The target is an RNA polymerase ECF-type sigma factor from Flavobacteriaceae.

Target sequence: MIADKEYEILELLKVPHSTEAGYRMLLKEFQEQLYWQIRKLVIDHDDAHDVLQNVFVKVFKGIKNFKGDSKLSSWLYRIAYNESMTFLTKKKETASNK

Starting binder sequence: DDDDDDDFRRAVRRLLRLIERVIRSGRLSYEELWDILAVLFIVLAERERRERRRGRRDDDDDDLVAFLRKLIRALQEALFTYAREEERRERRER

The two are predicted to dock like this:
């Protein structure tokens, strides 16, 4: 089921007239999963939404260059983890300066 | 160059048409939430792609980005709430 969705997302993104549908399916399939993973790291609801936005902007910029070396979900989770860590580093630095 | 501007302008026009439809109908459907959210992220991604390629930043874009991110936040909150309420309603109405 999820593997079929990942394949369909990538196929939609290959063709210009279906690219928007591909992005929509990506969001619908993964947004809640990624939010929950981010929440485990950043705790705060508002922070998790901020990180989630950063994740999807980065994903939308880079997904057409995704080579399929790994599962799409694995790639998404790596981005979410990295963005969470970047956010936590920035938040810690801001709190120290106060 | 011209292609990047066309992609960004196309995304913005798509967003405006979606918003007009919502205003005219007075309703924001579950499927329209996903459509608008996708187009908003496309707009932000296309803007960032343009900035990185050109190496410049437009100060007016900072205000636009802040507004678009607030809108995305509102849509994400609505989508999470909507999904949970639909699941609860379906279970209870048996």
């Amino acid at each position: 089921m999820i593997a079929d969705k990942e394949y369909e997302i990538l196929e939609l993104l290959k063709v210009p007239h279906s690219t928007e549908a591909g992005y929509r399916m990506l969001l619908k399939e993964f947004q809640e999963q990624l939010y929950w993973q981010i929440r485990k790291l950043v705790i705060d609801h508002d922070d998790a939404h901020d990180v989630l936005q950063n994740v999807f902007v980065k994903v939308f910029k880079g997904i057409k260059n995704f080579k399929g070396d790994s599962k799409l979900s694995s790639w998404l989770y790596r981005i979410a983890y990295n963005e969470s860590m970047t956010f936590l580093t920035k938040k810690k630095e801001t709190a120290s300066n106060k | 160059d011209d292609d990047d501007d066309d992609d960004f302008r196309r995304a913005v026009r798509r967003l405006l048409r979606l918003i007009e439809r919502v205003i005219r109908s007075g309703r924001l459907s579950y499927e329209e939430l996903w459509d608008i959210l996708a187009v908003l992220f496309i707009v932000l991604a296309e803007r960032e792609r343009r900035e990185r390629r050109r190496g410049r930043r437009d100060d007016d874009d900072d205000d636009l980005v802040a507004f678009l991110r607030k809108l995305i936040r509102a849509l994400q909150e609505a989508l999470f709430t909507y999904a949970r309420e639909e699941e609860r309603r379906e279970r209870r109405e048996r």

All structures and binding changes described here are computational predictions, not laboratory measurements.

## Step 1

Ile42→Leu, Arg69→Ala and Phe80→Leu in the binder are predicted to diminish binding sharply. Leu42 keeps the target's Tyr23 and Phe60 but loses its Glu20. Ala69 cannot replace arginine's side-chain hydrogen bonds to the target's Gln53 and Asn54, and Leu80 gives up phenylalanine's contacts with the target's Glu32 and Tyr35. Any of these losses could matter. Mutations carry forward only when the prediction improves, so the starting design remains the reference for comparison.

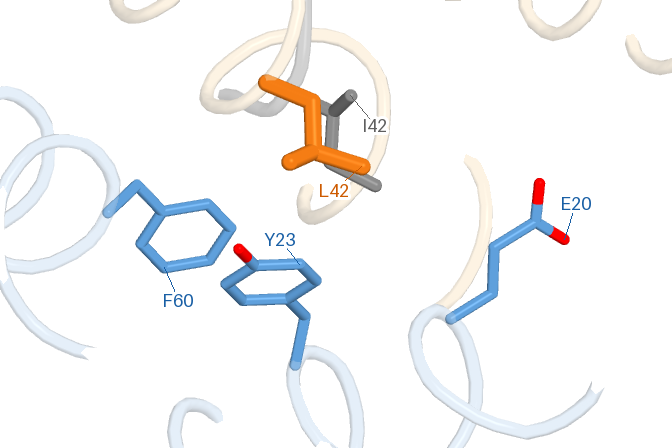
Ile42→Leu beside the target's Glu20, Tyr23 and Phe60, with the old side chain gray, the new one orange and target residues blue. Only one of the repeated predictions is pictured each time, with dashes for its possible hydrogen bonds; the description keeps to bonds found in a majority of the models.

## Step 2

With Glu48→Leu, Glu77→Ile, Leu79→Pro and Phe80→Trp, predicted affinity is far lower. The variant cannot be placed reliably, so its contacts are unknown. It removes the glutamates that formed a salt bridge with the target's Lys61 and a hydrogen bond with its His45. Proline may also distort the binder's third helix.

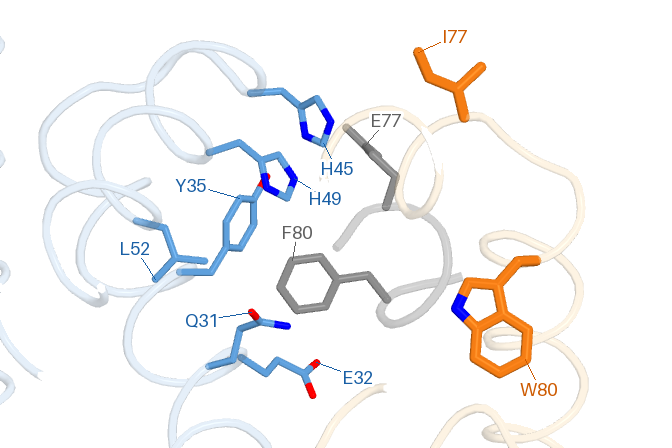
Phe80→Trp and Glu77→Ile, overlaid on the earlier design's pose, near the target's Glu32, Tyr35, His45 and His49.

## Step 3

Phe41→Tyr, Ala45→Val and Ala83→Arg are predicted to boost binding. Tyr41 occupies the same largely hydrophobic patch as phenylalanine, formed by the target's Leu27, Gln53, Phe56, Val57 and Phe60. Val45 trades the target's Phe60 for its Val57 while staying against its Lys61. Arg83 reaches the target's Glu32 to form a salt bridge where alanine had no lasting contact. That bridge is a plausible contributor, though it is not tested alone. All three mutations enter the reference.

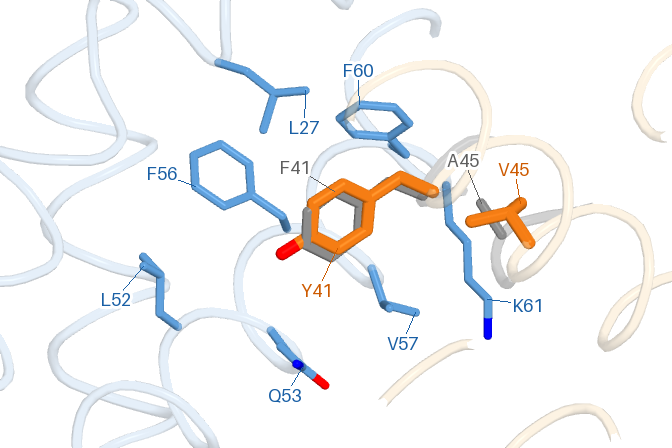
Phe41→Tyr and Ala45→Val among the target's Leu27, Gln53, Phe56, Val57, Phe60 and Lys61.

## Step 4

Predicted affinity is lower after Glu48→Leu, Arg73→Lys and Arg84→Leu. Leu48 forfeits the salt bridge to the target's Lys61 and only grazes its Val57. Lys73 still lies against the target's Asp46 and His49, but its salt bridge moves from Asp46 to Asp50. Binder position 84 has no persistent contact either way, so the lost and shifted charge pairs are the likelier causes.

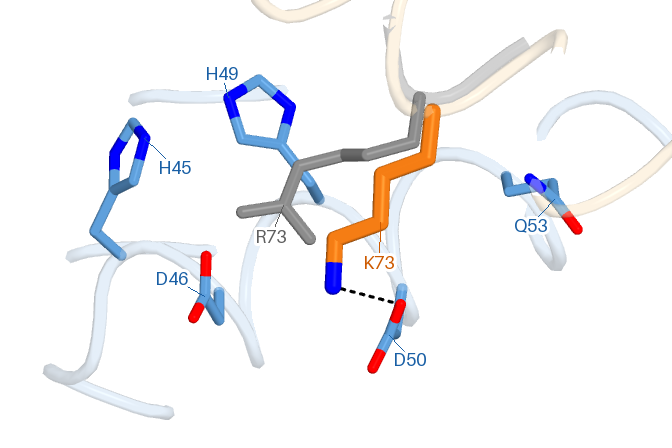
Arg73→Lys with the target's Asp46, His49 and Asp50.

## Step 5

Tyr30→Asp, Trp34→Phe and Arg69→Ile give a much lower predicted affinity. Asp30 loses a faint contact with the target's Lys28. Phe34 still meets the target's Arg24, Leu27 and Lys28, but the smaller ring misses its Gln31. Ile69 rests against the target's Gln53 without arginine's side-chain hydrogen bonds, suggesting that bulk alone is not enough there.

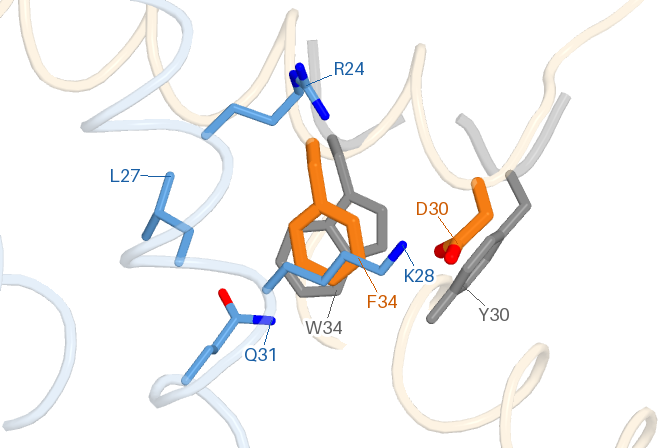
Trp34→Phe and Tyr30→Asp beside the target's Arg24, Leu27, Lys28 and Gln31.

## Step 6

Together, Tyr41→Ile, Glu77→Thr and Leu79→Asn are predicted to diminish binding greatly. Ile41 keeps the ring's hydrophobic partners but no longer reaches the target's Gln53. The shorter Thr77 drops the hydrogen bond to the target's His45. Asn79, like leucine, only brushes the target's Gln31, although asparagine may suit a helix less well.

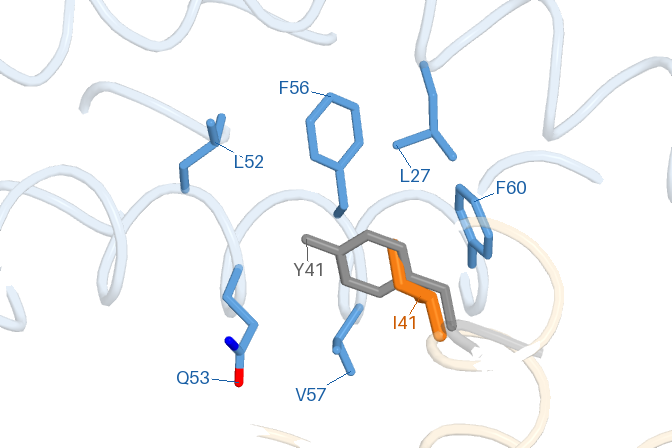
Tyr41→Ile among the target's Leu27, Gln53, Phe56, Val57 and Phe60.

## Step 7

For Arg73→Val, Gln76→Met and Arg83→Tyr, predicted affinity is far lower. Val73 and Tyr83 lose the salt bridges to the target's Asp46 and Glu32, respectively. Met76 exchanges a hydrogen bond to the target's His49 for packing against its Gln31, His49 and Leu52. The extra nonpolar contact apparently cannot make up for the lost polar interactions.

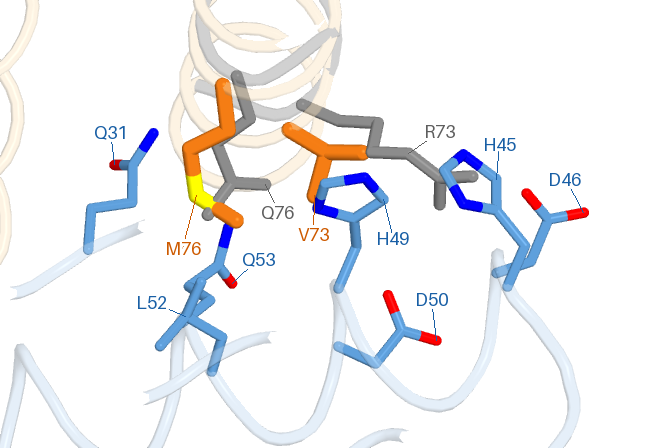
Gln76→Met and Arg73→Val near the target's Gln31, Asp46, His49 and Leu52.

## Step 8

The combination of Arg14→His, Leu37→His, Ile42→Trp and Arg49→Glu is predicted to diminish binding. His14 loses the salt bridge to the target's Glu20, and Trp42 touches that glutamate but leaves the target's Phe60. His37 keeps the target's Leu27 and adds a hydrogen bond to its Gln31, while Glu49 only skims its Lys61. The losses at binder positions 14 and 42 may outweigh the new bond.

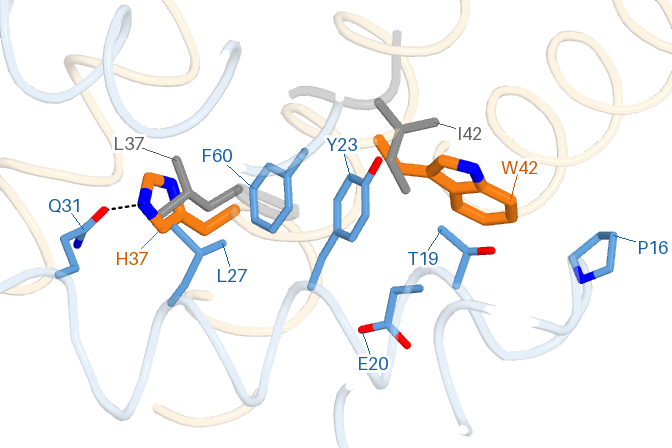
Ile42→Trp and Leu37→His with the target's Glu20, Tyr23, Leu27, Gln31 and Phe60.

## Step 9

Tyr41→Phe, Val45→Tyr and Glu48→Leu leave predicted affinity lower. Phe41 and Tyr45 both lose the target's Val57, though Tyr45 gains its Phe60. Leu48 now covers that valine, at the price of the salt bridge to the target's Lys61. Despite the return to phenylalanine, the accompanying mutations prevent any verdict on the hydroxyl of the binder's Tyr41.

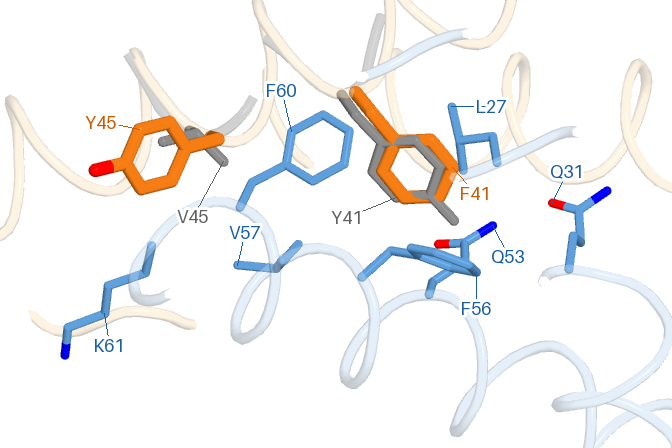
Tyr41→Phe and Val45→Tyr beside the target's Val57, Phe60 and Lys61.

## Step 10

A large drop in affinity is predicted for Trp34→Ala, Tyr41→Arg, Arg69→Tyr and Phe80→Tyr. No trustworthy binding arrangement emerges. The binder loses both aromatic rings that touched the target's Leu27, along with the arginine that bonded to its Gln53 and Asn54. Arg41 would also bring a charge into a hydrophobic patch, which is probably costly.

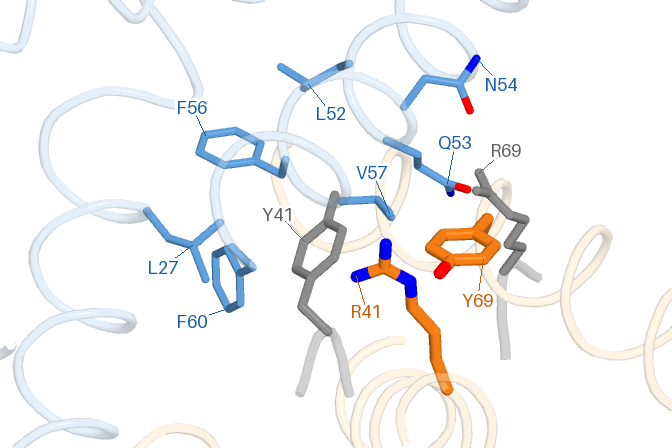
Tyr41→Arg and Arg69→Tyr, overlaid on the earlier design's pose, near the target's Leu27, Gln53, Asn54 and Phe60.

## Step 11

Asp35→Tyr, Leu44→Trp, Arg69→Asn and Glu77→Tyr are predicted to diminish binding severely. The variant's position on the target is uncertain. In the reference, these binder residues supply a salt bridge to the target's Arg24, packing against its Val57, and hydrogen bonds to its Gln53, Asn54 and His45. The new aromatic rings may crowd the interface as well as remove polar partners.

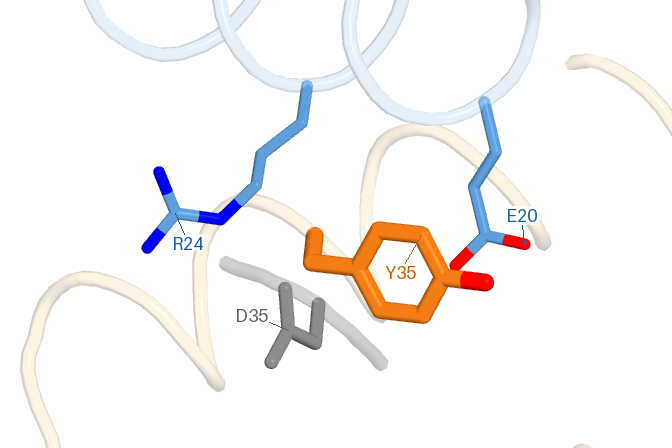
Asp35→Tyr, overlaid on the earlier design's pose, beside the target's Glu20 and Arg24.

## Step 12

Predicted affinity is much lower with Arg14→Met, Glu31→Lys, Arg49→Met and Arg52→Ser. Met14 touches the target's Glu20 but cannot pair with its charge. Lys31 abandons the salt bridges to the target's Arg24 and Lys28, which probably repel it. Met49 and Ser52 make no lasting contacts, and removing the binder's positive charge near the target's Lys61 does not rescue the variant.

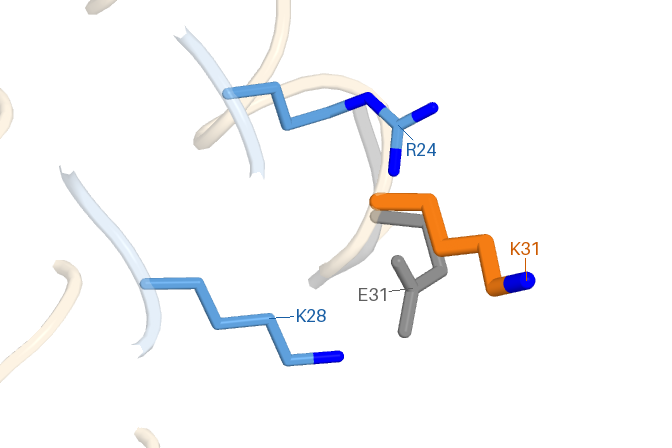
Glu31→Lys facing the target's Arg24 and Lys28.

## Step 13

Ala38→Asp, Val39→Tyr, Leu44→Phe and Glu77→Thr bring a steep fall in predicted affinity. The modelled complex is too uncertain to read contacts from. In the reference, the binder's Ala38 sits against the target's Tyr23 and Arg24, its Val39 against the target's Glu20, and its Leu44 against the target's Val57. Larger side chains may not fit these sites.

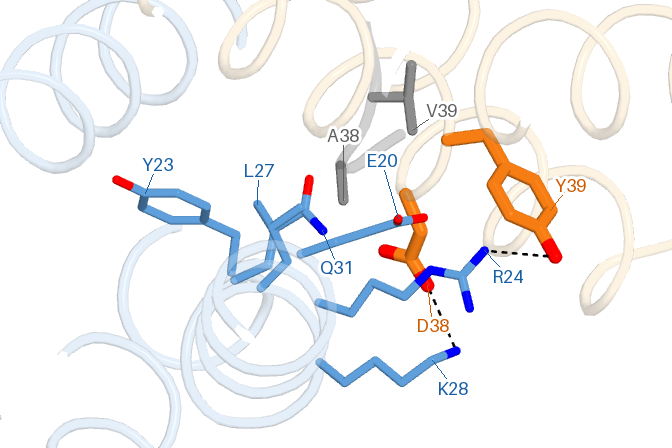
Ala38→Asp and Val39→Tyr with the target's Glu20, Tyr23 and Arg24.

## Step 14

With Leu40→Ala, Arg49→Tyr, Arg52→Glu and Gln76→Thr, predicted affinity is higher. Glu52 turns a like-charge encounter with the target's Lys61 into a salt bridge, and Tyr49 lies against the same lysine, which arginine only grazed. Thr76 hydrogen-bonds to the target's Gln31 instead of its His49 and nestles against both. Binder position 40 stays out of steady contact. A better match to the lysine is a reasonable explanation, but no mutation is isolated. All four join the reference.

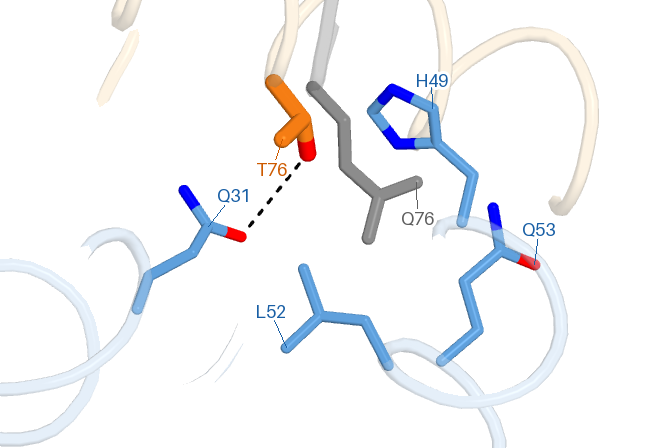
Gln76→Thr near the target's Gln31, His49, Leu52 and Gln53.

## Step 15

Asp59→Pro, Asp62→Glu and Arg83→Glu are predicted to diminish binding substantially. Glu83 replaces the salt bridge to the target's Glu32 with a glancing contact between like charges. Binder positions 59 and 62 have no persistent target contact before or after, which points toward the charge reversal, though proline could affect the binder's fold.

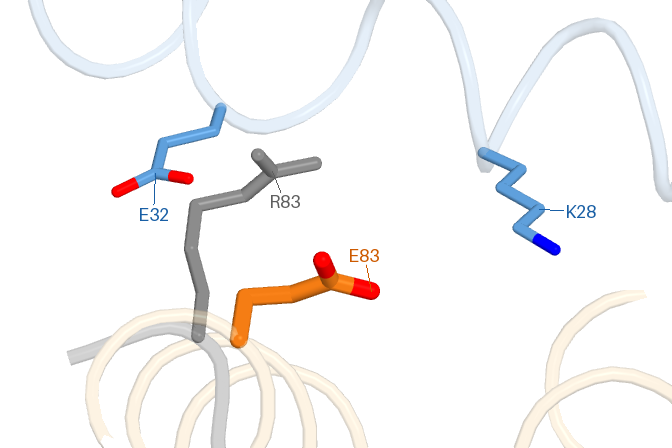
Arg83→Glu beside the target's Lys28 and Glu32.

## Step 16

After Glu31→Asp, Glu48→Leu, Arg69→Glu and Leu79→Phe, predicted affinity is far lower. Asp31 keeps its charge but loses the salt bridge to the target's Arg24, perhaps because it is too short. Leu48 again gives up the target's Lys61. Glu69 retains only a backbone hydrogen bond to the target's Gln53, and Phe79 loses a faint contact with the target's Gln31.

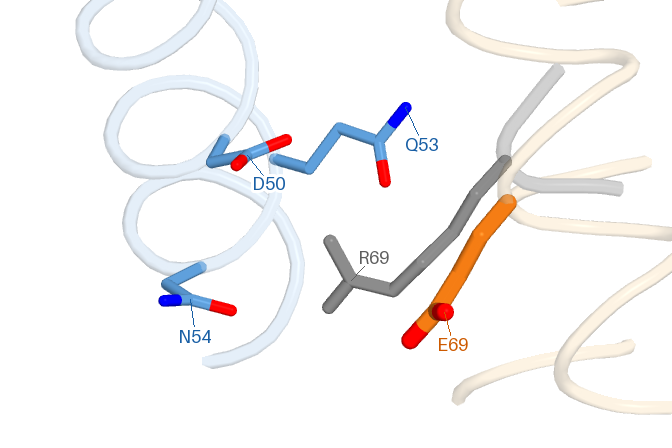
Arg69→Glu near the target's Asp50, Gln53 and Asn54.

## Step 17

Arg73→Ile, Glu77→Ser, Phe80→Leu and Arg83→Met are predicted to diminish binding. Ser77 preserves the hydrogen bond that glutamate now makes to the target's His49, and Leu80 keeps the target's Glu32 and Tyr35 while losing its Gln31. Ile73 and Met83 give up the salt bridges to the target's Asp46 and Glu32, which may account for the decline.

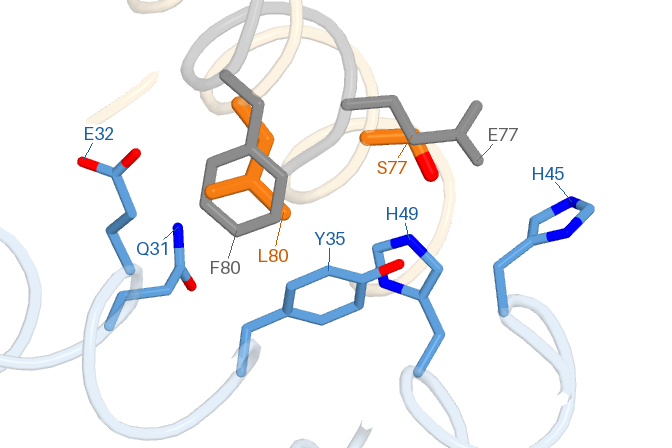
Phe80→Leu and Glu77→Ser with the target's Gln31, Glu32, Tyr35 and His49.

## The resulting design

The best design is the reference from step 14, carrying Leu40→Ala, Phe41→Tyr, Ala45→Val, Arg49→Tyr, Arg52→Glu, Gln76→Thr and Ala83→Arg. Its predicted affinity is far higher than the starting design's, and its interface is modelled with confidence.

Final binder sequence: DDDDDDDFRRAVRRLLRLIERVIRSGRLSYEELWDILAVAYIVLVEREYREERRGRRDDDDDDLVAFLRKLIRALTEALFTYRREEERRERRER

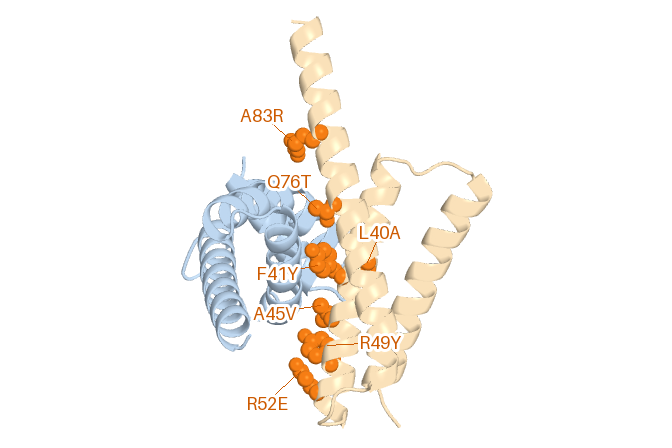
The final complex, with the target pale blue, the binder pale orange and side chains that differ from the start as orange spheres.

## What the predictions favor

The binder's second and third helices carry most of the interface. Because mutations come in groups, the preferences at single positions are inferences.

On the second helix, the predictions favor tryptophan at 34 and an aromatic ring at 41, over the target's Leu27 and the patch around its Phe56, Val57 and Phe60. Small or medium aliphatic side chains suit binder positions 37, 38, 39, 42, 44 and 45. The binder's Glu31 and Asp35 pair with the target's Arg24, and its Glu48, Glu52 and Tyr49 surround the target's Lys61.

On the third helix, Arg69 supplies hydrogen bonds to the target's Gln53 and Asn54, and every variant replacing it has far lower predicted affinity. The binder's Thr76 and Glu77 bond to the target's Gln31 and His49, and its Phe80 covers the target's Tyr35. Arginines at binder positions 14, 73 and 83 meet the target's Glu20, Asp46 and Glu32, respectively.

The predictions argue against trading these salt bridges for hydrophobic contact, shortening the side chains that form them, or facing a target charge with a like one. Charges or extra bulk at the binder's aliphatic sites, a charge at 41 and proline within a helix are also best avoided.